# Reading a Flavodoxin Surface with a Nanobody

The chemical problem here was a mixed surface. The target was a flavodoxin from Bacillota, one of a family of small electron-transfer proteins that carry a flavin cofactor. At the chosen site, greasy helix residues sat beside lysines and an arginine, and next to them lay loops rich in serine, glycine and exposed backbone. A binder therefore had to offer nonpolar surface in one place and hydrogen-bonding groups in another. All structures and outcomes below were computed, not measured, and experiments might disagree with them.

The target sequence was: MKRAVIYYSLSGNTEKYAKDLAHEIGADLIKIKMKNPLPNVKWKQFLIGGRQAIFHEKPEIEHLSQNMDQYDEIIIGTPIWAGQAASPINTVLERKEIAEKATAVFTLSGSGNNTKCAARLRKELPNLKTVSSFVDMNNETAKENPEKLRELVKEIQNGEK

The binder was a nanobody, a single antibody domain that binds mainly through three loops, CDR1 to CDR3. Its starting sequence was: QVQLVESGGGSVQAGGSLRLSCAASGYTSDISYMGWFRQAPGKEREGVAALSRIDGSTYYADSVKGRFTVSLDNAKNTVYLQMNSLKPEDTALYYCAAYEFLYDSKDTGDIIDYWGQGTQVTVSA

Structure prediction before any mutation:
Amino acid sequence: MKRAVIYYSLSGNTEKYAKDLAHEIGADLIKIKMKNPLPNVKWKQFLIGGRQAIFHEKPEIEHLSQNMDQYDEIIIGTPIWAGQAASPINTVLERKEIAEKATAVFTLSGSGNNTKCAARLRKELPNLKTVSSFVDMNNETAKENPEKLRELVKEIQNGEK
Amino acid sequence: QVQLVESGGGSVQAGGSLRLSCAASGYTSDISYMGWFRQAPGKEREGVAALSRIDGSTYYADSVKGRFTVSLDNAKNTVYLQMNSLKPEDTALYYCAAYEFLYDSKDTGDIIDYWGQGTQVTVSA
């Protein structure tokens, strides 16, 4: 079983969980980069990123150099922007070879609410089995994230059987 | 807390023009974006155009670029959609939407969204 964790992270909070997950399941770690990154000014990032999420935009991303055919399963990691996946995820999932192999998603949000994102991704990802919701570190319930990560690892590894 | 009322829909022949209006009322000071979505029968709702109340920046779907123009009258809290060179594929129920952003975090953000009832645009060949 060869796996990849493909993720986007604006400031590193989502990346932390992508790294931990990839380590625990022995997956390759693949970072999505926008060709045209959001401005390095916080209010502009929020304004532009929110628009892109609301309108389901598909910003250009840098090429993913890895051959996706080598992977049996793909895990998608994304922050929640305005109730949806971050917009670069939309671009990556246009590739059918990625979308068909995506069996798990984890999200990062301030509240832990990923309901709209999960509903949309379950429609778009035909083999999606598991969606896990991690909470921003500044939220009291973020103390539950390590247990959620352990449970996600179990679900991914048990899905082999 | 925010109400949106659309107007200006109707029927027009291909090549014609229509101007949609959406008046916002209530507690509008925290609205960051106003814009337009549309839904044709049997299709998912899609974004058409939007304008930021913060910096005036605009968004247009590729299918309407060069034909549609979004604008805002801040004094009236009204967003407009000028639709020129209309095509039969523009036929849809058009919704006004407004967005209030709630969170400012390093990786994530949330919204409150407000929606109008929709106004029908029909473009005949």
């Amino acid at each position: 079983m060869k796996r990849a964790v493909i993720y986007y992270s604006l400031s590193g909070n989502t990346e932390k969980y992508a790294k931990d997950l990839a380590h625990e399941i022995g997956a390759d770690l693949i970072k999505i980069k926008m060709k045209n990154p959001l401005p390095n000014v916080k209010w502009k990032q929020f304004l532009i990123g929110g628009r892109q999420a609301i309108f389901h935009e598909k910003p250009e991303i840098e090429h993913l150099s890895q051959n996706m055919d080598q992977y049996d399963e793909i895990i998608i990691g994304t922050p929640i922007w305005a109730g949806q996946a971050a917009s670069p995820i939309n671009t990556v999932l246009e590739r059918k070879e990625i979308a068909e192999k995506a069996t798990a998603v984890f999200t990062l949000s301030g509240s832990g609410n990923n309901t709209k994102c999960a509903a949309r991704l379950r429609k778009e990802l035909p083999n999606l089995k598991t969606v896990s919701s991690f909470v921003d570190m500044n939220n009291e319930t973020a103390k539950e994230n390590p247990e959620k990560l352990r449970e996600l690892v179990k679900e991914i590894q048990n899905g082999e059987k | 807390q925010v109400q949106l009322v659309e107007s200006g829909g109707g029927s027009v022949q291909a090549g014609g023009s229509l101007r949609l209006s959406c008046a916002a009322s209530g507690y509008t000071s925290d609205i960051s974006y106003m814009g337009w979505f549309r839904q044709a029968p049997g299709k998912e709702r899609e974004g058409v155009a939007a304008l930021s109340r913060i910096d005036g920046s605009t968004y247009y779907a590729d299918s309407v670029k060069g034909r549609f123009t979004v604008s805002l009258d801040n004094a009236k809290n009204t967003v407009y959609l000028q639709m020129n060179s209309l095509k039969p594929e523009d036929t849809a129920l058009y919704y006004c939407a407004a967005y209030e952003f709630l969170y400012d975090s390093k990786d994530t953000g949330d919204i409150i969204d407000y929606w109008g009832q929709g106004t029908q645009v029909t473009v005949s060949a």

Residues in both chains are numbered sequentially along the sequence shown, not by an antibody scheme. At the start, the binder's Tyr33, Ile54 and Phe101 covered the target's helix residues around Leu47, while Asp107 and Gly109 in CDR3 bonded to the loops and strand edge.

## Step 1: Thr108Ser

We began in CDR3 with Thr108Ser. In silico, this variant's affinity improved over the parent sequence, so serine was carried forward. Thr108 had packed against the target's Pro79, Leu108 and Ser109. Ser108 packed on Ile80 instead, and the neighboring binder residue Asp107 picked up Pro79. Serine keeps the hydroxyl and drops a methyl group, so the smaller side chain may simply have suited this crowded strand edge better.

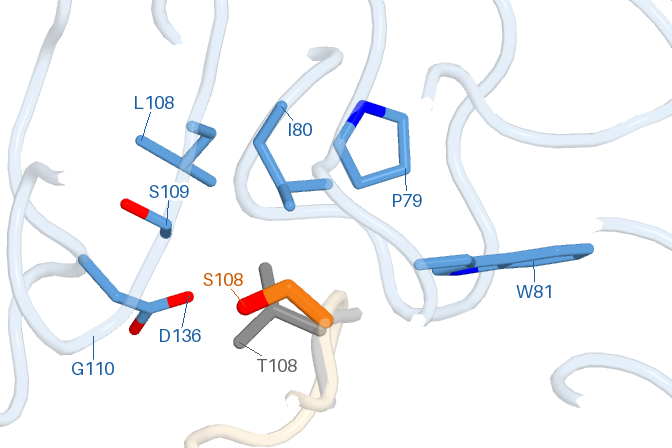
Close-up of Thr108Ser, with the old side chain in gray, the new one in orange, and target residues including Pro79, Ile80, Leu108 and Ser109 in blue. The close-ups each come from a single predicted structure, whose polar contacts are dashed; the discussion ignores those that don't recur across predictions.

## Step 2: Ile111Val

Next came Ile111Val, near the end of CDR3. This variant binds the target better, probably, and it became the new parent sequence. Ile111 had touched the target's Ile54 and Ala82. Val111 kept Ala82, let go of Ile54, and its backbone hydrogen-bonded to Lys116. Elsewhere, the binder's Asp104 gained a hydrogen bond to the target's Ser111, and Asp107 exchanged Ser9 for Ser11 and Asn13. One plausible reading is that a slightly smaller nonpolar side chain let the loop settle into more polar contacts.

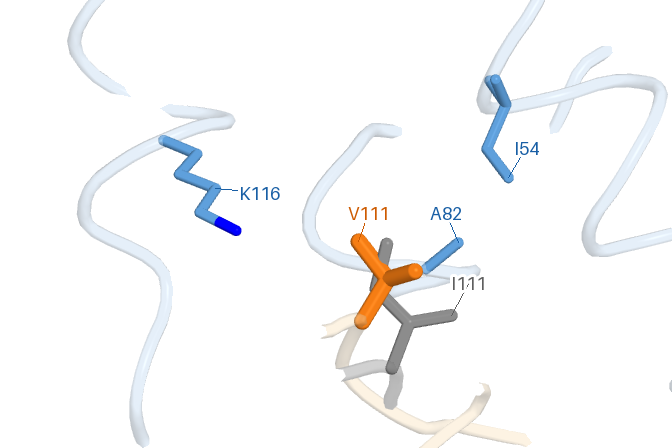
Close-up of Ile111Val beside the target's Ile54, Ala82 and Lys116.

## Step 3: Ala50Pro

The change Ala50Pro moved us to CDR2. The predicted binding call was strongly weakened relative to the parent sequence, which stayed in place. Ala50 had packed on the target's Phe55. Pro50 still did, and added Arg51, but the binder's Tyr59 lost its own contact with Phe55. The bulkier, stiffer residue may have crowded its neighbor, so a contact gained at one position did not make up for the disturbance.

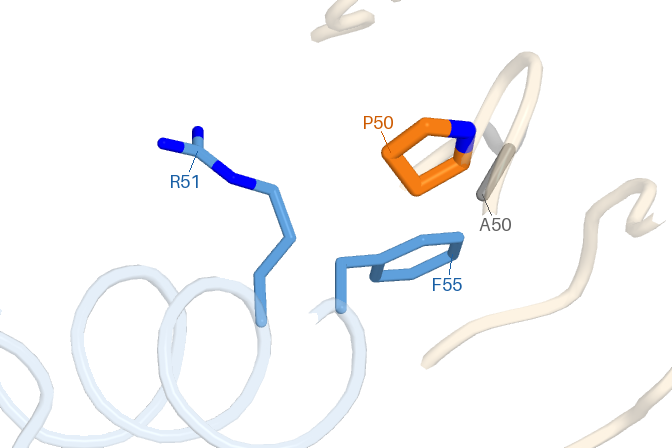
Close-up of Ala50Pro beside the target's Arg51 and Phe55.

## Step 4: Tyr99Phe/Val111Leu

Two CDR3 changes came together here, Tyr99Phe/Val111Leu. After them, the predicted affinity for the target was about the same, and the parent sequence was kept. Phe99 packed on the target's Ile54 just as Tyr99 had. Leu111 reached both Ile54 and Ala82, but the backbone hydrogen bond from position 111 to Lys116 was gone, as were Asp104's bonds to the target's Ser111. The binder's Glu44 gained a salt bridge with Lys123. Gains and losses may have cancelled, but the pair alone could not show what each change did.

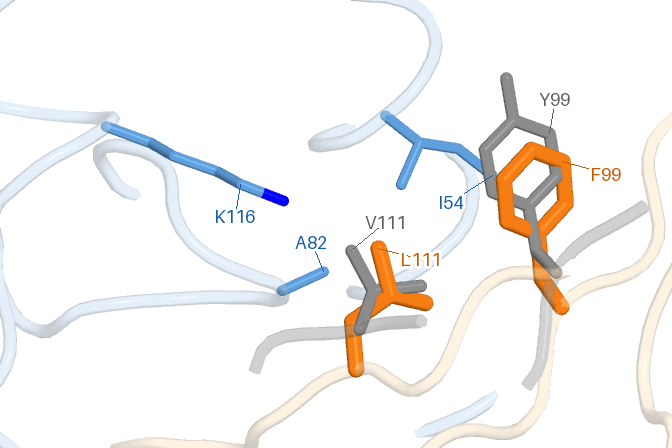
Close-up of Tyr99Phe/Val111Leu beside the target's Ile54, Ala82 and Lys116.

## Step 5: Tyr33Ala

In CDR1, the change was Tyr33Ala. Given this change, the binder will likely bind the target much worse, so the parent sequence stood. Tyr33 had lain across the target's Leu47 and Arg51, and Ala33 made no steady contact with either. Asp104 also lost its contacts with Gly110 and Ser111. The most direct inference is that alanine was too small to replace the broad aromatic surface.

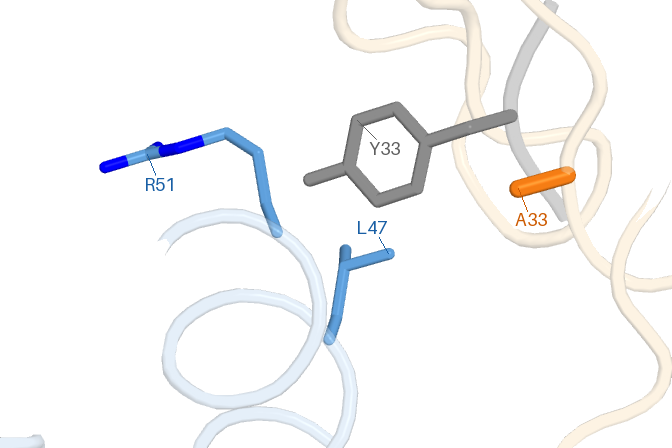
Close-up of Tyr33Ala beside the target's Leu47 and Arg51.

## Step 6: Phe101Arg

Phe101Arg placed a positive charge in the middle of CDR3. The variant loses affinity, and by a wide margin, according to the model; the parent sequence was retained. Phe101 had packed on the target's Leu47, Gly50, Ile54 and Ala82. Arg101 left all four and packed on Phe46 instead, displacing the binder's Tyr103 from that residue. A charged side chain is a poor substitute for a greasy one in such nonpolar surroundings, which probably accounts for part of the loss.

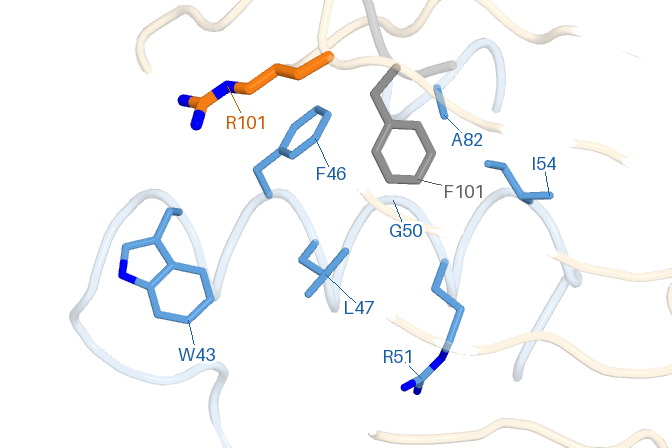
Close-up of Phe101Arg beside target residues including Phe46, Leu47, Gly50, Ile54 and Ala82.

## Step 7: Tyr59Gln

Back in CDR2, we looked at Tyr59Gln. In silico, the variant's affinity declined sharply relative to the parent sequence, which was not replaced. Tyr59 had packed on the target's Arg51, Phe55 and Glu57. Gln59 kept the first two and lost Glu57, while the binder's Phe37 lost Phe55. Glutamine can be polar like tyrosine, but it has no aromatic ring, and that may be what this patch missed.

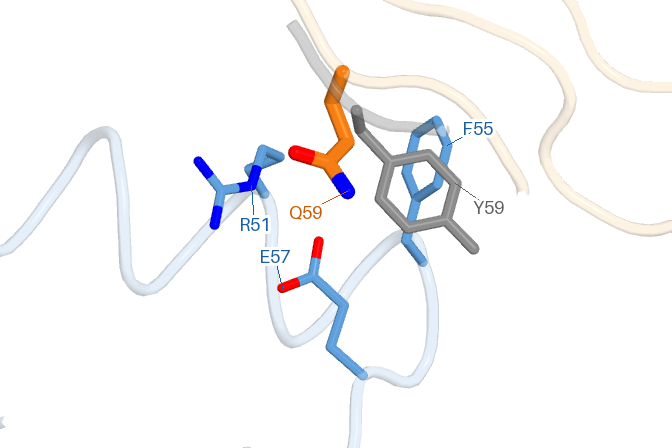
Close-up of Tyr59Gln beside the target's Arg51, Phe55 and Glu57.

## Step 8: Phe101Trp

Phe101Trp returned to the middle of CDR3 with a larger aromatic. This variant binds the target worse, probably, and the parent sequence stayed. Trp101 held on to the target's Leu47 and Gly50 but lost Ile54 and Ala82. Asp104 also lost its bonds to the backbone of Gly110 and Ser111. The extra bulk may have fitted poorly, which would mean that being aromatic was not enough here.

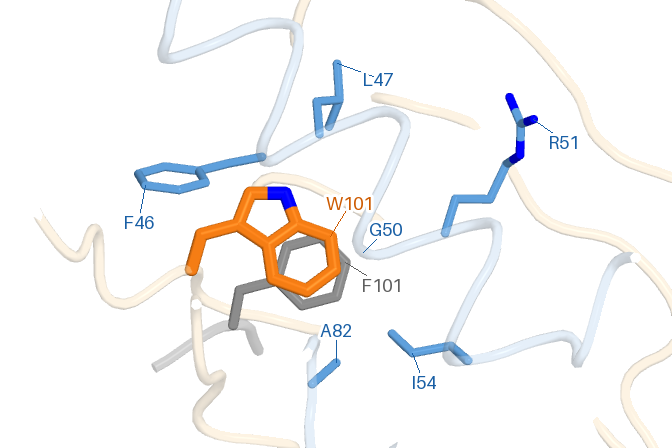
Close-up of Phe101Trp beside target residues including Leu47, Gly50, Ile54 and Ala82.

## Step 9: Ser105Met

The next CDR3 change was Ser105Met. The computed binding call was heavily weakened relative to the parent sequence, so serine remained. Ser105 had sat against the target's Asp136. Met105 abandoned that acidic residue and made only a fleeting contact with Phe46. Asp104 again lost contacts with Gly110 and Ser111. A long nonpolar side chain has little to offer an acid, whereas serine is small and polar.

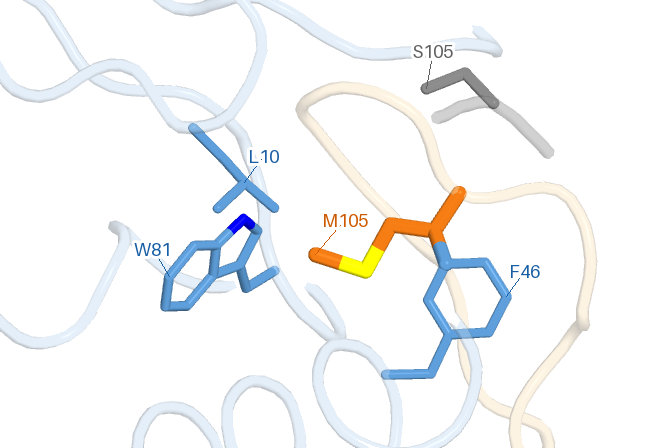
Close-up of Ser105Met, with the old binder laid onto the new pose, beside the target's Leu10, Phe46 and Trp81.

## Step 10: Phe101Lys

Phe101Lys tried the other long, positively charged side chain at this position. After the change, the predicted affinity for the target is lower, and the parent sequence was kept. The contacts followed the arginine pattern: Lys101 gave up Leu47, Gly50, Ile54 and Ala82 for Phe46, and Tyr103 moved off Phe46 onto Gly110. The same inference applies, that a charge sits badly where the target offers mostly nonpolar surface.

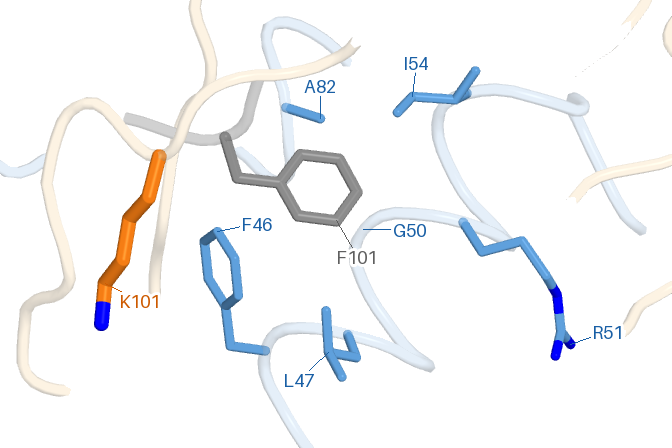
Close-up of Phe101Lys beside target residues including Phe46, Leu47, Gly50, Ile54 and Ala82.

## Step 11: Ser52Gly

In CDR2, Ser52Gly removed a side chain altogether. With this change, the binder will likely bind the target worse, and the parent sequence was left as it was. Ser52 had packed on the target's Leu47, and Gly52 made no steady contact. The binder's Ile54 lost Leu47 as well. Glycine has no side chain to pack and makes a loop more flexible, so either effect could have contributed.

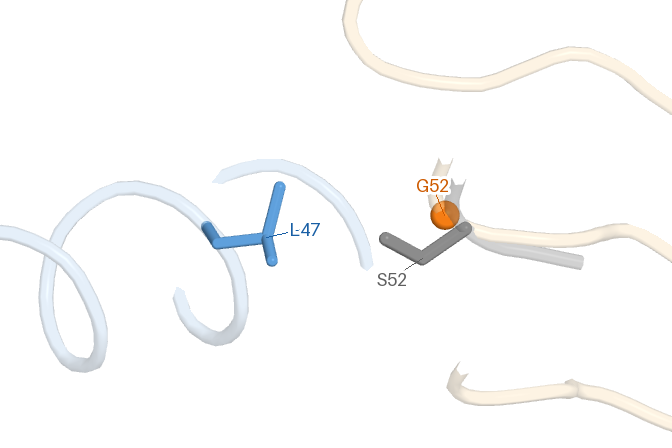
Close-up of Ser52Gly beside the target's Leu47.

## Step 12: Asp110Asn

Asp110Asn removed a negative charge from CDR3. The variant roughly keeps its affinity, by prediction, and the parent sequence was not replaced. Asp110 had formed a salt bridge with the target's Lys116. Asn110 instead packed on Gly83 and hydrogen-bonded to the backbone of Asn113. The new polar contact may have made up for the lost ion pair.

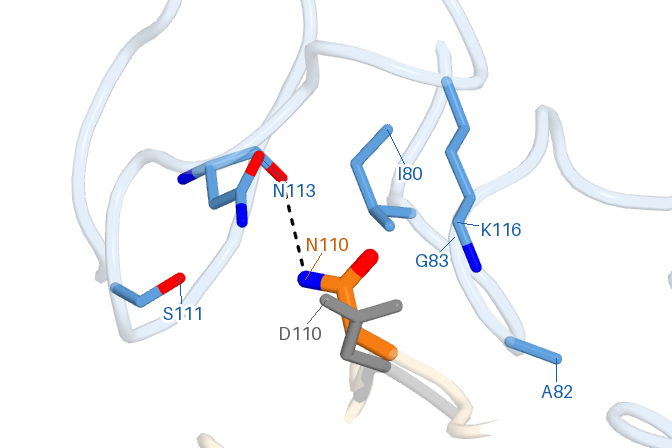
Close-up of Asp110Asn beside target residues including Gly83, Asn113 and Lys116.

## Step 13: Ala50Arg

Ala50Arg put a long, charged side chain where alanine had packed on the target's Phe55. In silico, the variant's affinity declined severely relative to the parent sequence, which stayed. The model could not settle on a reliable arrangement of the two proteins, so there were no new contacts to interpret. With the earlier proline result in mind, size is a reasonable suspect.

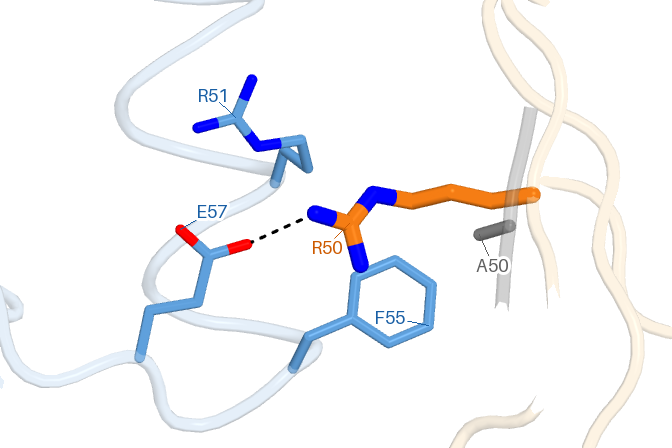
Close-up of Ala50Arg beside the target's Arg51, Phe55 and Glu57.

## Step 14: Tyr99Phe

Now Tyr99Phe was tried alone, on the same parent sequence that had received the earlier pair. This variant binds the target better, probably, and Phe99 was carried forward. The ring still packed on the target's Ile54, while Asp107 exchanged a bond to Asn13 for one to the backbone of Ser11. Removing a hydroxyl beside a nonpolar residue may have helped. The comparison also suggests that Leu111 had offset this gain in the pair.

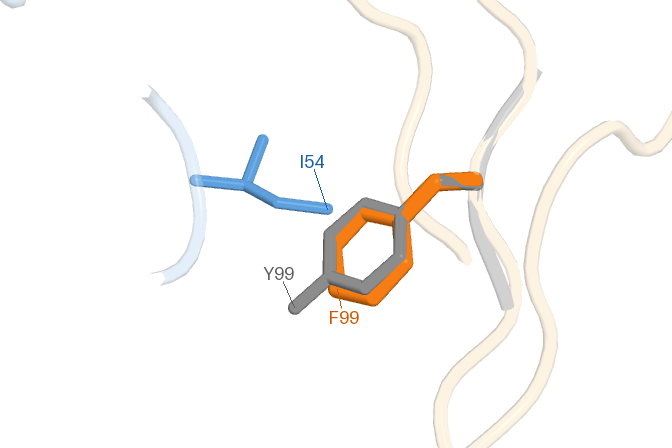
Close-up of Tyr99Phe beside the target's Ile54.

## Step 15: Tyr33Arg

Tyr33Arg revisited CDR1. The model's binding call was greatly weakened relative to the parent sequence, which was retained. Arg33 kept its packing on the target's Arg51 and hydrogen-bonded to the backbone of Leu47, but no longer packed on Leu47. It also brought a positive charge up against another. As with alanine, the aromatic surface was gone, and a new hydrogen bond did not compensate.

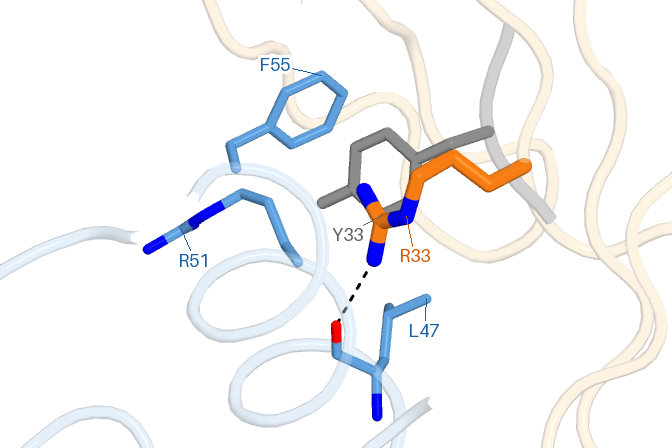
Close-up of Tyr33Arg beside the target's Leu47, Arg51 and Phe55.

## Step 16: Asp104Pro/Ser108Asp

Asp104Pro/Ser108Asp altered two polar CDR3 positions at once. After these changes, the predicted affinity for the target is far lower, so neither was kept. Asp104 had bonded to Ser111 and to the backbone of Gly110 and Ser111; Pro104 made no steady contact. Asp108 bonded to the target's Ser111 but gave up Ile80 and Ser109. Proline cannot replace aspartate's hydrogen bonds, a likely part of the cost, though the pair does not divide the blame.

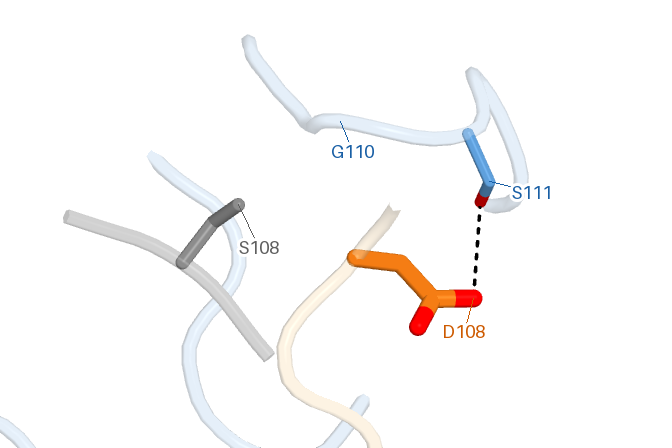
Close-up of Ser108Asp, with the old binder laid onto the new pose, beside the target's Gly110 and Ser111.

## Step 17: Phe101Leu/Tyr103Pro

Phe101Leu/Tyr103Pro exchanged two aromatic residues for smaller ones. Given both changes, the binder will likely bind the target better, and both were carried forward. Leu101 kept the target's Leu47 and Gly50 but lost Ile54 and Ala82. Pro103 stayed on Phe46, as Tyr103 had, and the binder's Tyr33 gained a hydrogen bond to the backbone of Leu47. Trp101 had kept and lost the same four contacts yet fared worse, so contacts at position 101 do not explain the result. Nor can the gain be assigned to either change alone.

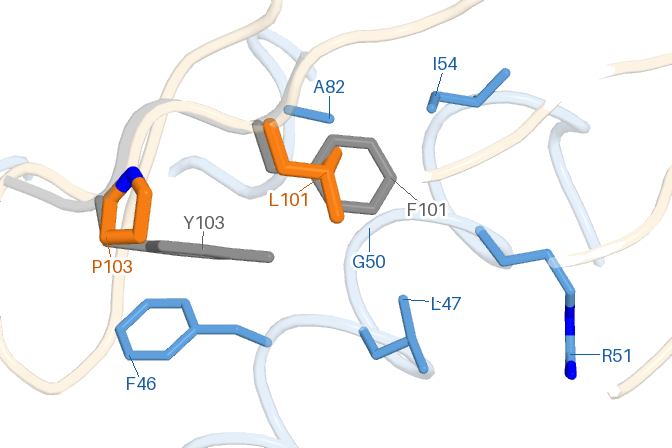
Close-up of Phe101Leu/Tyr103Pro beside target residues including Phe46, Leu47, Gly50, Ile54 and Ala82.

## The final design

That last variant was the best overall, and its predicted affinity was far better than the starting design's. It carried Tyr99Phe, Phe101Leu, Tyr103Pro, Thr108Ser and Ile111Val: QVQLVESGGGSVQAGGSLRLSCAASGYTSDISYMGWFRQAPGKEREGVAALSRIDGSTYYADSVKGRFTVSLDNAKNTVYLQMNSLKPEDTALYYCAAFELLPDSKDSGDVIDYWGQGTQVTVSA

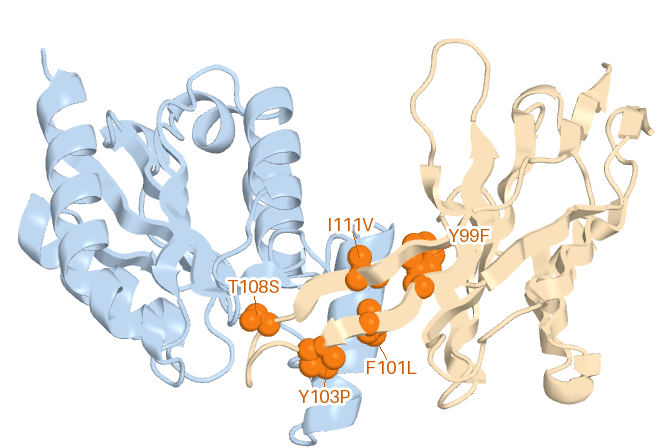
The whole final complex, with the target in pale blue, the binder in pale orange, and the side chains that differ from the start as orange spheres.

## What this target wants from a binder

The predictions favor an aromatic residue at Tyr33, over Leu47 and Arg51, and another at Tyr59, over Arg51, Phe55 and Glu57. Between them, position 50 should stay small: proline and arginine both fared far worse. Ser52 is worth keeping over glycine.

In CDR3, the predictions favor nonpolar side chains facing the helix. Phenylalanine suits position 99, beside Ile54. Position 101 tolerated neither a positive charge nor tryptophan; leucine did well there, but only alongside Pro103. At position 111, valine outdid isoleucine, and leucine probably gave no advantage.

The loops call for small or polar groups. Serine is favored at 105, near Asp136, and at 108, beside Ile80 and Ser109. Asp104 appears useful for its bonds to Gly110 and Ser111, although its replacement was tested only together with another change. The charge at Asp110 seems dispensable. Asp107 and the backbone of Gly109 hold the loops and strand edge throughout, but neither was varied, so their importance is inferred from contacts alone.

What to avoid, then, is charge against the greasy helix surface, bulk at position 50, and the loss of the aromatic rings at 33 and 59. Counting contacts is not enough, since the best design gave some up.